# Editing a minibinder against an MCBG-like protein

A surface that mixes exposed leucines with charged side chains poses an awkward chemical problem: a binder must cover the nonpolar groups without cutting the polar ones off from water or a substitute partner. The site studied here, on an MCBG-like protein from Cytophagales, spreads this mixture over a helix, a strand and neighbouring loops.

Target sequence, possibly one domain of the protein: MPDKIVEEQHYQNQDFTQQLLPVAEYDNCTFSNCIFSDADLTNCSFLECQFEQCNLSNAVLAKTAFKDVVFKQCKMMGLQFPDCNDFLLEMRFEDCQLDFSSFYQLNLKKTTFKNCSLKDADFTETDLSEAILADCNLKGAMFIHTNLEKADLRTATHYSIDPENNSLKKARFSLQGLPGLLGKYQIKIEK

Starting binder, 65 residues: MVKITDKYRIIVEAEKEEEDSYRVTLRVIDLKTGELAFGLTESDVDEERAERIYEVFELLAESID

Co-folded model of the target and the binder:
């Protein structure tokens, strides 16, 4: 329900832990160097917005909508994205810290993560088909019944993905990264 | 299975070692040097398990450019 629409605003250096961001639909807005740590973003909707150098760690995302949103250089630790309103969910992440965040059961088809830390992130039952995880650190990230069909992980590192419990058809991996798919096997690596 | 890319010849094989015992291998051979760049072996598995591992190694081979 968009009782209030906020368009083309540029928020800089705002601390939204003190003054809560009003519930509204934010259209084509930019948030630069803003603090949302532990902030309540319940029922906020973001359309074509950009967050750059923001701290959104542990923000509450209940029924929060992200439609065509870009996050650049953001600290986004421990976010529960499954709590979002996932209608038309579309996000891109560049240079973000997403450690301990959950993407459980989300449709993230064709989503791009570029140069992100995703340590201990939860991708259980996530649709990552055709996603790009470029230069991402995936140490401890959970891939359980994850759809990685046609996903590009050629530059991702530290992942552990069981090919018998995940969909890897036409997924791309580097030769150096293949051991991350083999944790359950007895590997005899030659040369 | 054999797959040839610009850089590699990739070979996935399953062979019977003895009664109900199979070996499944993936070998990645560098076409420029002729040397083994990467090799995987799983041994002493039954036929059903060997078929599943072979399918996994095929997926891995298809994932390499």
């Amino acid at each position: 329900m968009p009782d209030k629409i906020v368009e083309e605003q540029h928020y800089q250096n705002q601390d939204f832990t003190q003054q809560l961001l009003p519930v509204a639909e934010y259209d084509n807005c930019t948030f630069s160097n803003c603090i949302f740590s532990d902030a309540d973003l319940t029922n906020c909707s973001f359309l074509e917005c950009q967050f750059e150098q923001c701290n959104l760690s542990n923000a509450v995302l209940a029924k929060t909508a992200f439609k065509d949103v870009v996050f650049k250089q953001c600290k986004m630790m421990g976010l529960q994205f499954p709590d979002c309103n996932d209608f038309l969910l579309e996000m891109r992440f560049e240079d973000c810290q997403l450690d301990f965040s959950s993407f459980y059961q989300l449709n993230l088809k064709k989503t791009t993560f570029k140069n992100c830390s995703l340590k201990d992130a939860d991708f259980t039952e996530t649709d990552l088909s055709e996603a790009i995880l470029a230069d991402c650190n995936l140490k401890g990230a959970m891939f359980i019944h994850t759809n990685l069909e046609k996903a590009d992980l050629r530059t991702a590192t530290h992942y552990s993905i069981d090919p018998e419990n995940n969909s890897l058809k036409k997924a791309r991996f580097s030769l150096q990264g293949l051991p991350g798919l083999l944790g359950k096997y007895q590997i005899k690596i030659e040369k | 299975m054999v797959k040839i890319t610009d850089k590699y010849r990739i070979i996935v094989e399953a062979e019977k070692e003895e009664e109900d015992s199979y070996r499944v291998t993936l070998r990645v051979i560098d076409l420029k040097t002729g040397e083994l760049a990467f090799g995987l072996t799983e041994s002493d598995v039954d036929e059903e398990r060997a078929e599943r591992i072979y399918e996994v190694f095929e997926l891995l081979a298809e994932s390499i450019d």

Nothing here is measured in a laboratory; every structure and every effect comes from computational prediction.

At the start, the binder's fourth strand and its helix supply most of the contacts. Each round makes one edit to the incumbent, the best design so far, and compares the two.

## G39Y

G39Y, in the binder's fourth strand, ranks lower than the starting design. The glycine only grazes the target's K188, I189 and E190. With tyrosine the complex cannot be modelled reliably, so crowding by the ring is only a possible explanation. Glycine stays.

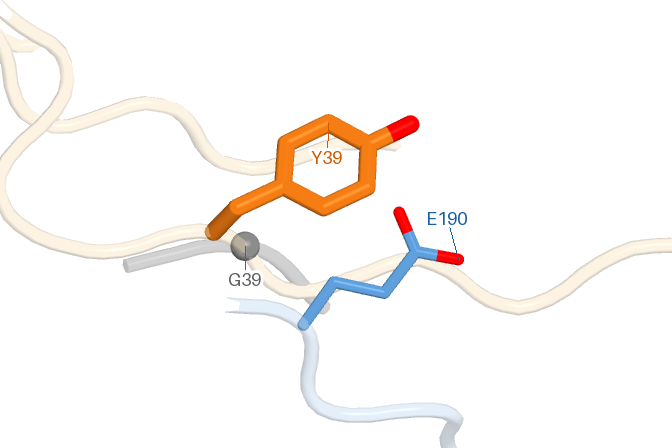
G39Y beside the target's E190, with the old side chain gray, the new one orange and target residues blue. Here and below, any dashes link polar atoms that lie close in one sampled model; the text follows the consensus of the predictions, so the two can differ.

## R52N

R52N, in the binder's helix, is expected to reduce affinity. The arginine lies along the target's E164 and forms a salt bridge with it. Asparagine is shorter and neutral, and presumably cannot replace that pairing, although the variant's placement is too uncertain to inspect. The edit is dropped.

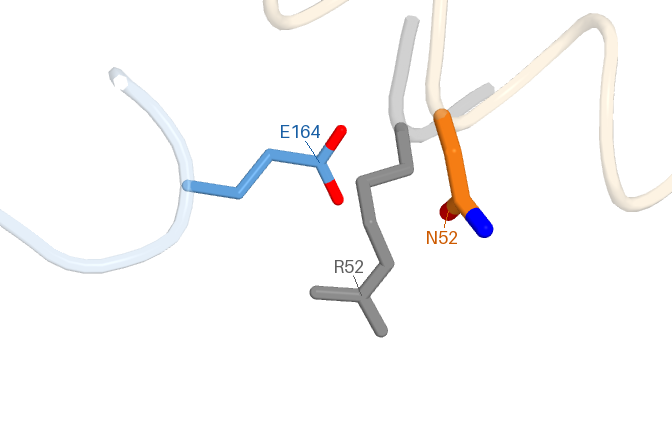
R52N with the target's E164.

## V28F

V28F, in the binder's third strand, scores above the incumbent and is carried forward. Valine reaches only L175 of the target helix, whereas phenylalanine also reaches L178. The larger ring probably covers nonpolar surface that valine leaves open. Elsewhere, the binder's I64 gains contact with the target's F173.

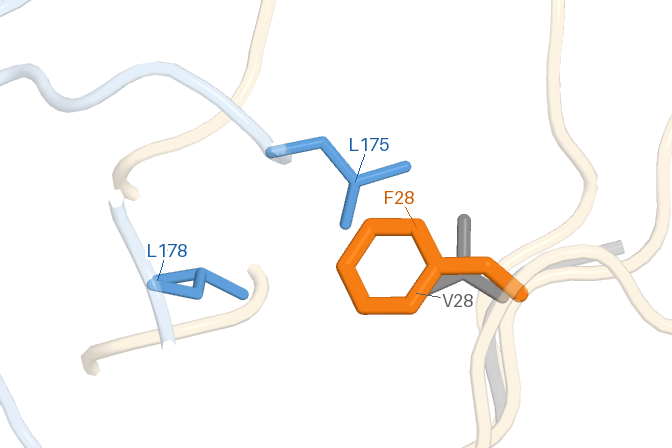
V28F with the target's L175 and L178.

## L60E

L60E, in the binder's helix, ranks far lower and is discarded. The leucine rests against the target's L178 and L181. No dependable arrangement emerges for the variant, but a carboxylate among these leucines would give up water without gaining a partner, a likely reason for the loss.

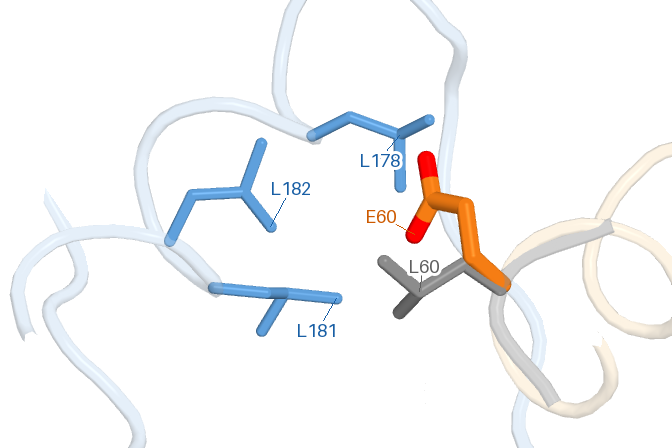
L60E, laid onto the earlier design's pose, with the target's L178, L181 and L182.

## F38L

F38L, in the fourth strand, is expected to enhance affinity, making V28F+F38L the incumbent. Phenylalanine touches the target's L175, L178 and I189; leucine keeps L175 and meets K191 instead of the others. In the binder's helix, I53 now reaches the target's Y185 and L60 reaches L182, while R52 lies less closely along E164. The smaller side chain may let the surrounding surfaces settle together better.

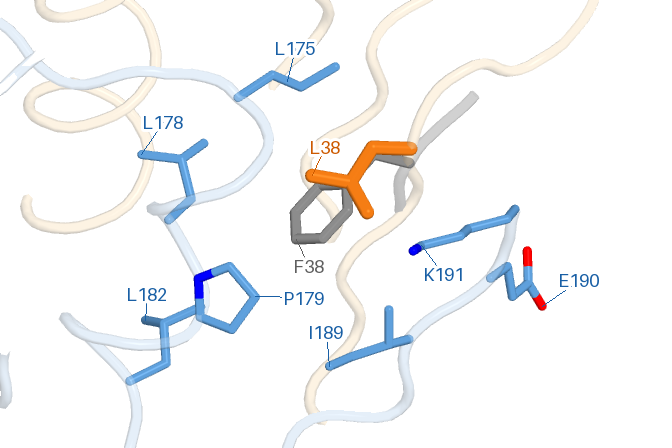
F38L with target residues including L175, L178, I189 and K191.

## V45I

V45I, also in the fourth strand, ranks level with the incumbent. Neither side chain makes lasting contact with the target, so the added carbon appears to have nothing there to cover. Valine is retained.

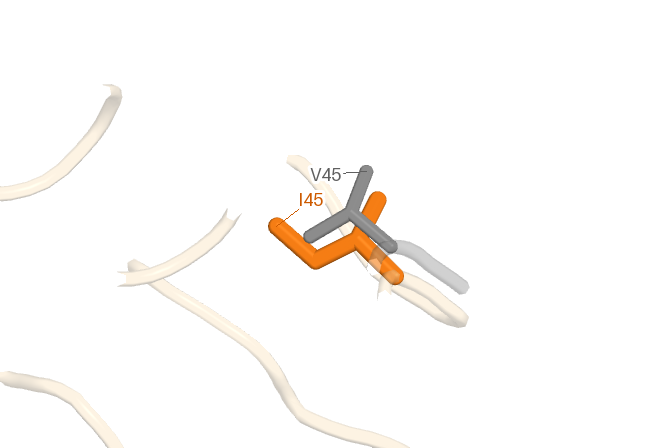
V45I, with no target residue close enough to be drawn.

## G39N

G39N scores below the incumbent and is set aside. The binder's glycine by now shares a backbone hydrogen bond with the target's E190. Asparagine preserves it and adds a further hydrogen bond and close contact with that glutamate, while the binder's R52 again lies along E164. These gains do not explain the decline, though burying polar groups can cost more than their new bonds repay.

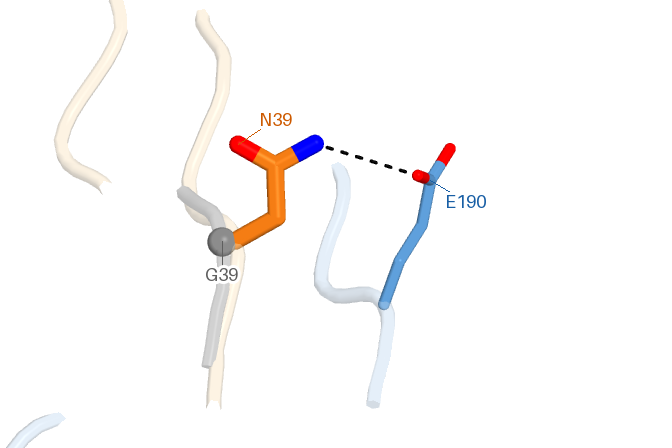
G39N with the target's E190.

## V56G

V56G, in the binder's helix, is expected to reduce affinity sharply. Valine sits against P163 and E164 in a target loop, and without it the binder finds no trustworthy placement. Glycine both removes that nonpolar contact and tends to destabilize helices; either could contribute. Valine remains.

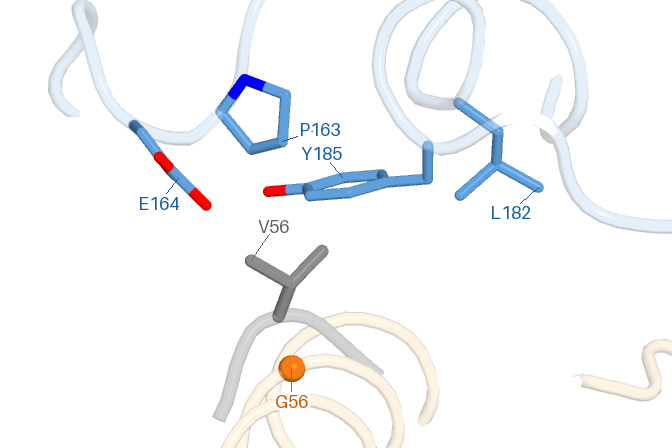
V56G with the target's P163, E164, L182 and Y185.

## I53L

With I53L, also in the helix, the design ranks higher, and V28F+F38L+I53L becomes the incumbent. Both isomers touch the target's Y185. The binder's E42 gives up contact with the target's I187 and recovers a hydrogen bond to the backbone of Q186. Leucine's different branching and greater preference for helices may improve the fit, but the contacts alone do not settle the cause.

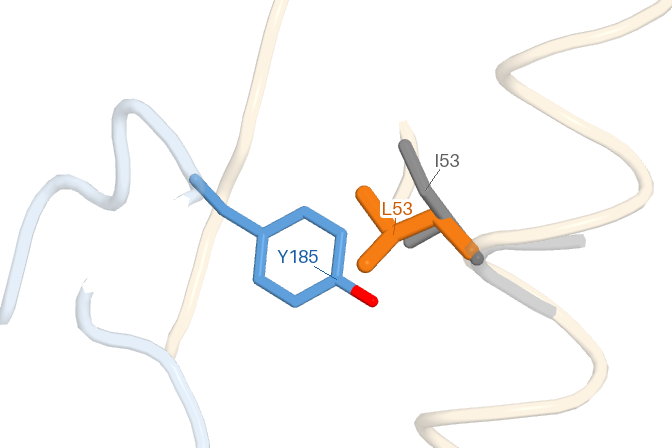
I53L with the target's Y185.

## L40V

L40V, in the fourth strand, scores below the incumbent and is rejected. Leucine reaches the target's L178, L182, I187 and I189, while valine keeps only L182 and picks up Y185. The strand pairing also slips: the binder's G39 bonds to the backbone of K188 instead of E190, and T41 to Q186 instead of K188. Leucine's reach thus seems to help hold the strands in register.

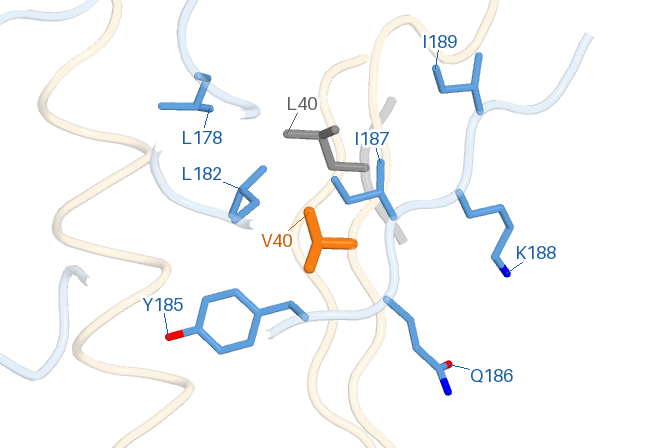
L40V with target residues including L178, L182, Y185, I187 and I189.

## A37D

A37D, in the same strand, is expected to leave affinity about unchanged. Alanine and aspartate alike are only marginally in contact with the target's L175, E190 and K191. The new charge probably stays in water, and the edit is not adopted.

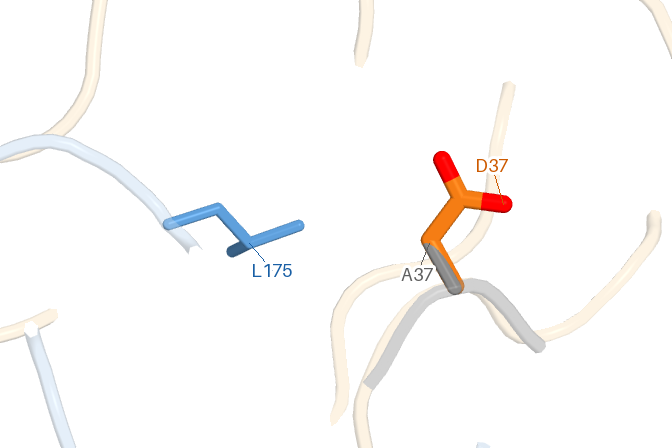
A37D with the target's L175.

## G39A

G39A scores about the same as the incumbent, which keeps its glycine. The backbone hydrogen bond to the target's E190 persists. Taken with tyrosine and asparagine, this suggests that the position contributes through its backbone and tolerates a methyl group better than anything larger.

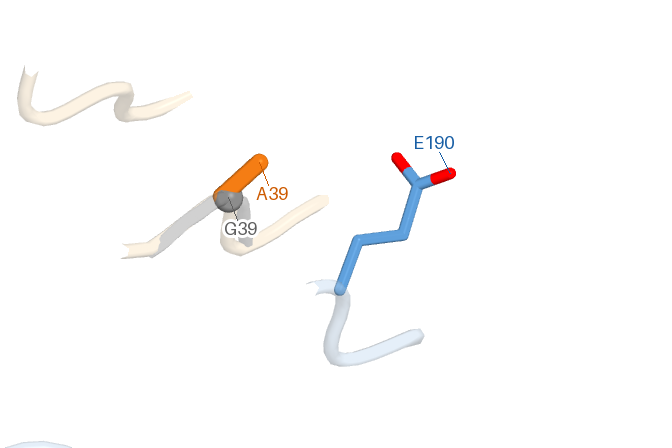
G39A with the target's E190.

## L60F

L60F ranks far below the incumbent and goes no further. Phenylalanine retains leucine's contacts with the target's L178, L181 and L182 and adds P163. However, the binder's F57 loses L182, and E42 loses its hydrogen bond to Q186. The ring may be too bulky to fit without displacing its neighbours. Since glutamate also fares badly, the position appears sensitive to both shape and polarity.

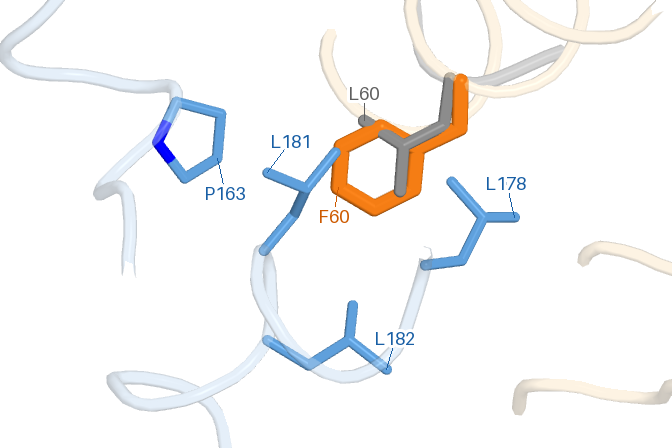
L60F with the target's P163, L178, L181 and L182.

## R52Q

R52Q is expected to reduce affinity greatly, so arginine stays. Its salt bridge with the target's E164 disappears, and glutamine finds no persistent partner. The binder's R49 takes up E164 and touches Y185, but evidently does not compensate. Meanwhile, E42 trades its hydrogen bond to Q186 for contact with I187, and F57 loses L182. Both neutral amides tried at position 52 rank lower, which points to a need for arginine's charge, its reach or both.

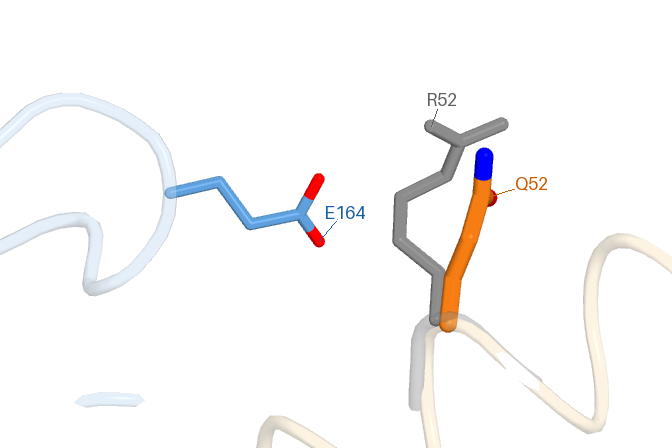
R52Q with the target's E164.

## L38F

L38F, which restores the starting residue, scores far below the incumbent. Leucine touches the target's L175 and K191, whereas the ring lies among L175, L178 and L182. Along the same binder strand, L40 loses I189 and gains Y185, T41 loses its backbone bond to K188, and E42 its bond to Q186. The binder's R49 pairs with E164 but also approaches the like-charged K184. The ring seems to disturb the strand pairing, and leucine, favored in both directions of this exchange, is kept.

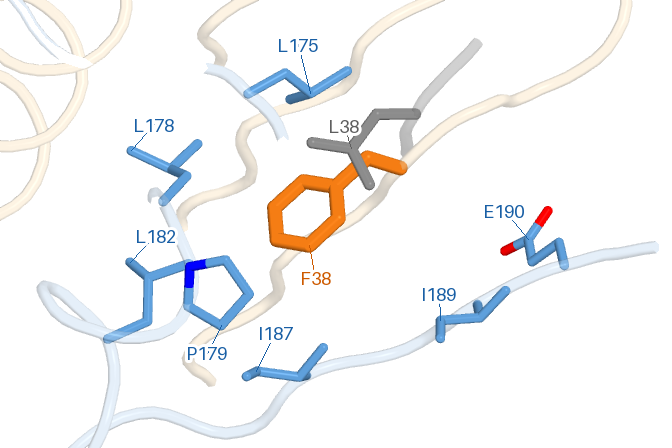
L38F with target residues including L175, L178 and L182.

## T41L

T41L, in the fourth strand, ranks much lower and is not retained. The backbone hydrogen bond to the target's K188 survives and leucine adds contact with that lysine, while the binder's L38 loses K191. Such small changes do not account for so large a drop. Threonine's preference for strands, or its polar hydroxyl, may matter.

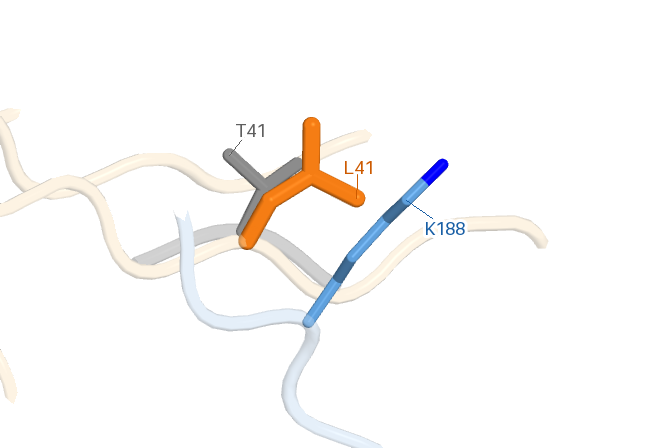
T41L with the target's K188.

## L40A

L40A is expected to reduce affinity, and the incumbent stands. Alanine keeps the target's L182 but cannot reach L178, I187 or I189. The binder's L38 leaves K191 for L178, P179 and I189, and the backbone bonds from G39 to E190 and from T41 to K188 are lost. As with valine, shortening this side chain appears to unsettle the strand pairing.

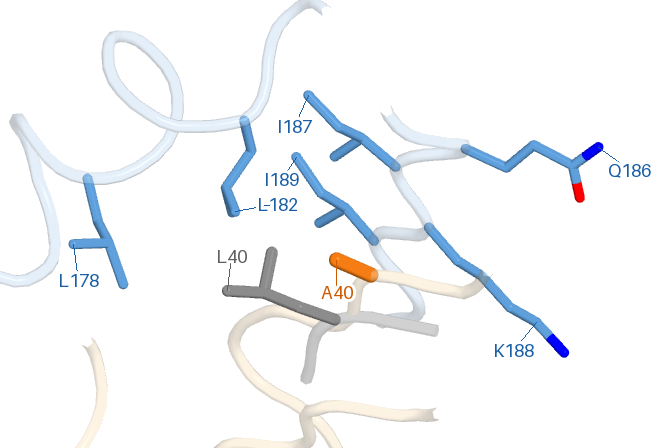
L40A with target residues including L178, L182, I187 and I189.

## The resulting design

The best design overall is V28F+F38L+I53L. It ranks far higher than the start, and its interface is predicted with confidence.

Its sequence is: MVKITDKYRIIVEAEKEEEDSYRVTLRFIDLKTGELALGLTESDVDEERAERLYEVFELLAESID

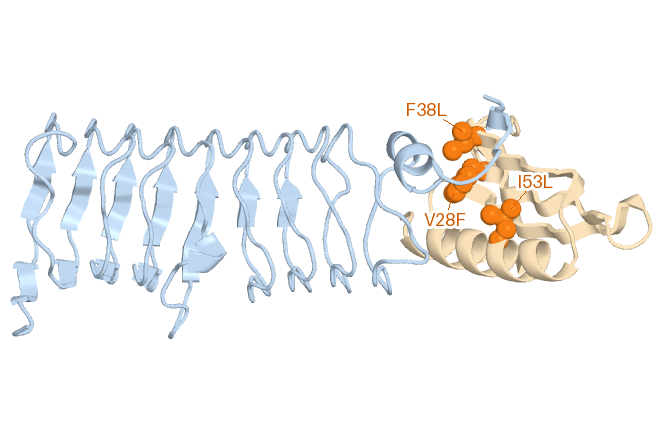
The whole final complex, with the target pale blue, the binder pale orange and the side chains that differ from the start as orange spheres.

## What this target wants from a binder

The predictions favor nonpolar side chains of well-matched size over the target's L175, L178, L181 and L182. On the binder, that means phenylalanine at 28 and leucines at 38, 40 and 60, with valine at 56 against the target's P163 and leucine at 53 against its Y185.

They also favor a binder strand paired with the target's K188 to E190, with glycine or alanine at 39 and threonine at 41, and an arginine at 52 to meet the target's E164. In the models, the binder's S63 bonds to the backbone of the target's F173 and D65 forms salt bridges with R154 and R172, though no edit tests these. Binder positions 37 and 45 tolerate the changes tried.

The edits to avoid, on these predictions, are phenylalanine at 38 or 60, glutamate at 60, shorter side chains at 40, glycine at 56, tyrosine or asparagine at 39, leucine at 41 and neutral amides at 52. Added contact at the edited position is a poor guide by itself, since several variants gain it and still rank lower.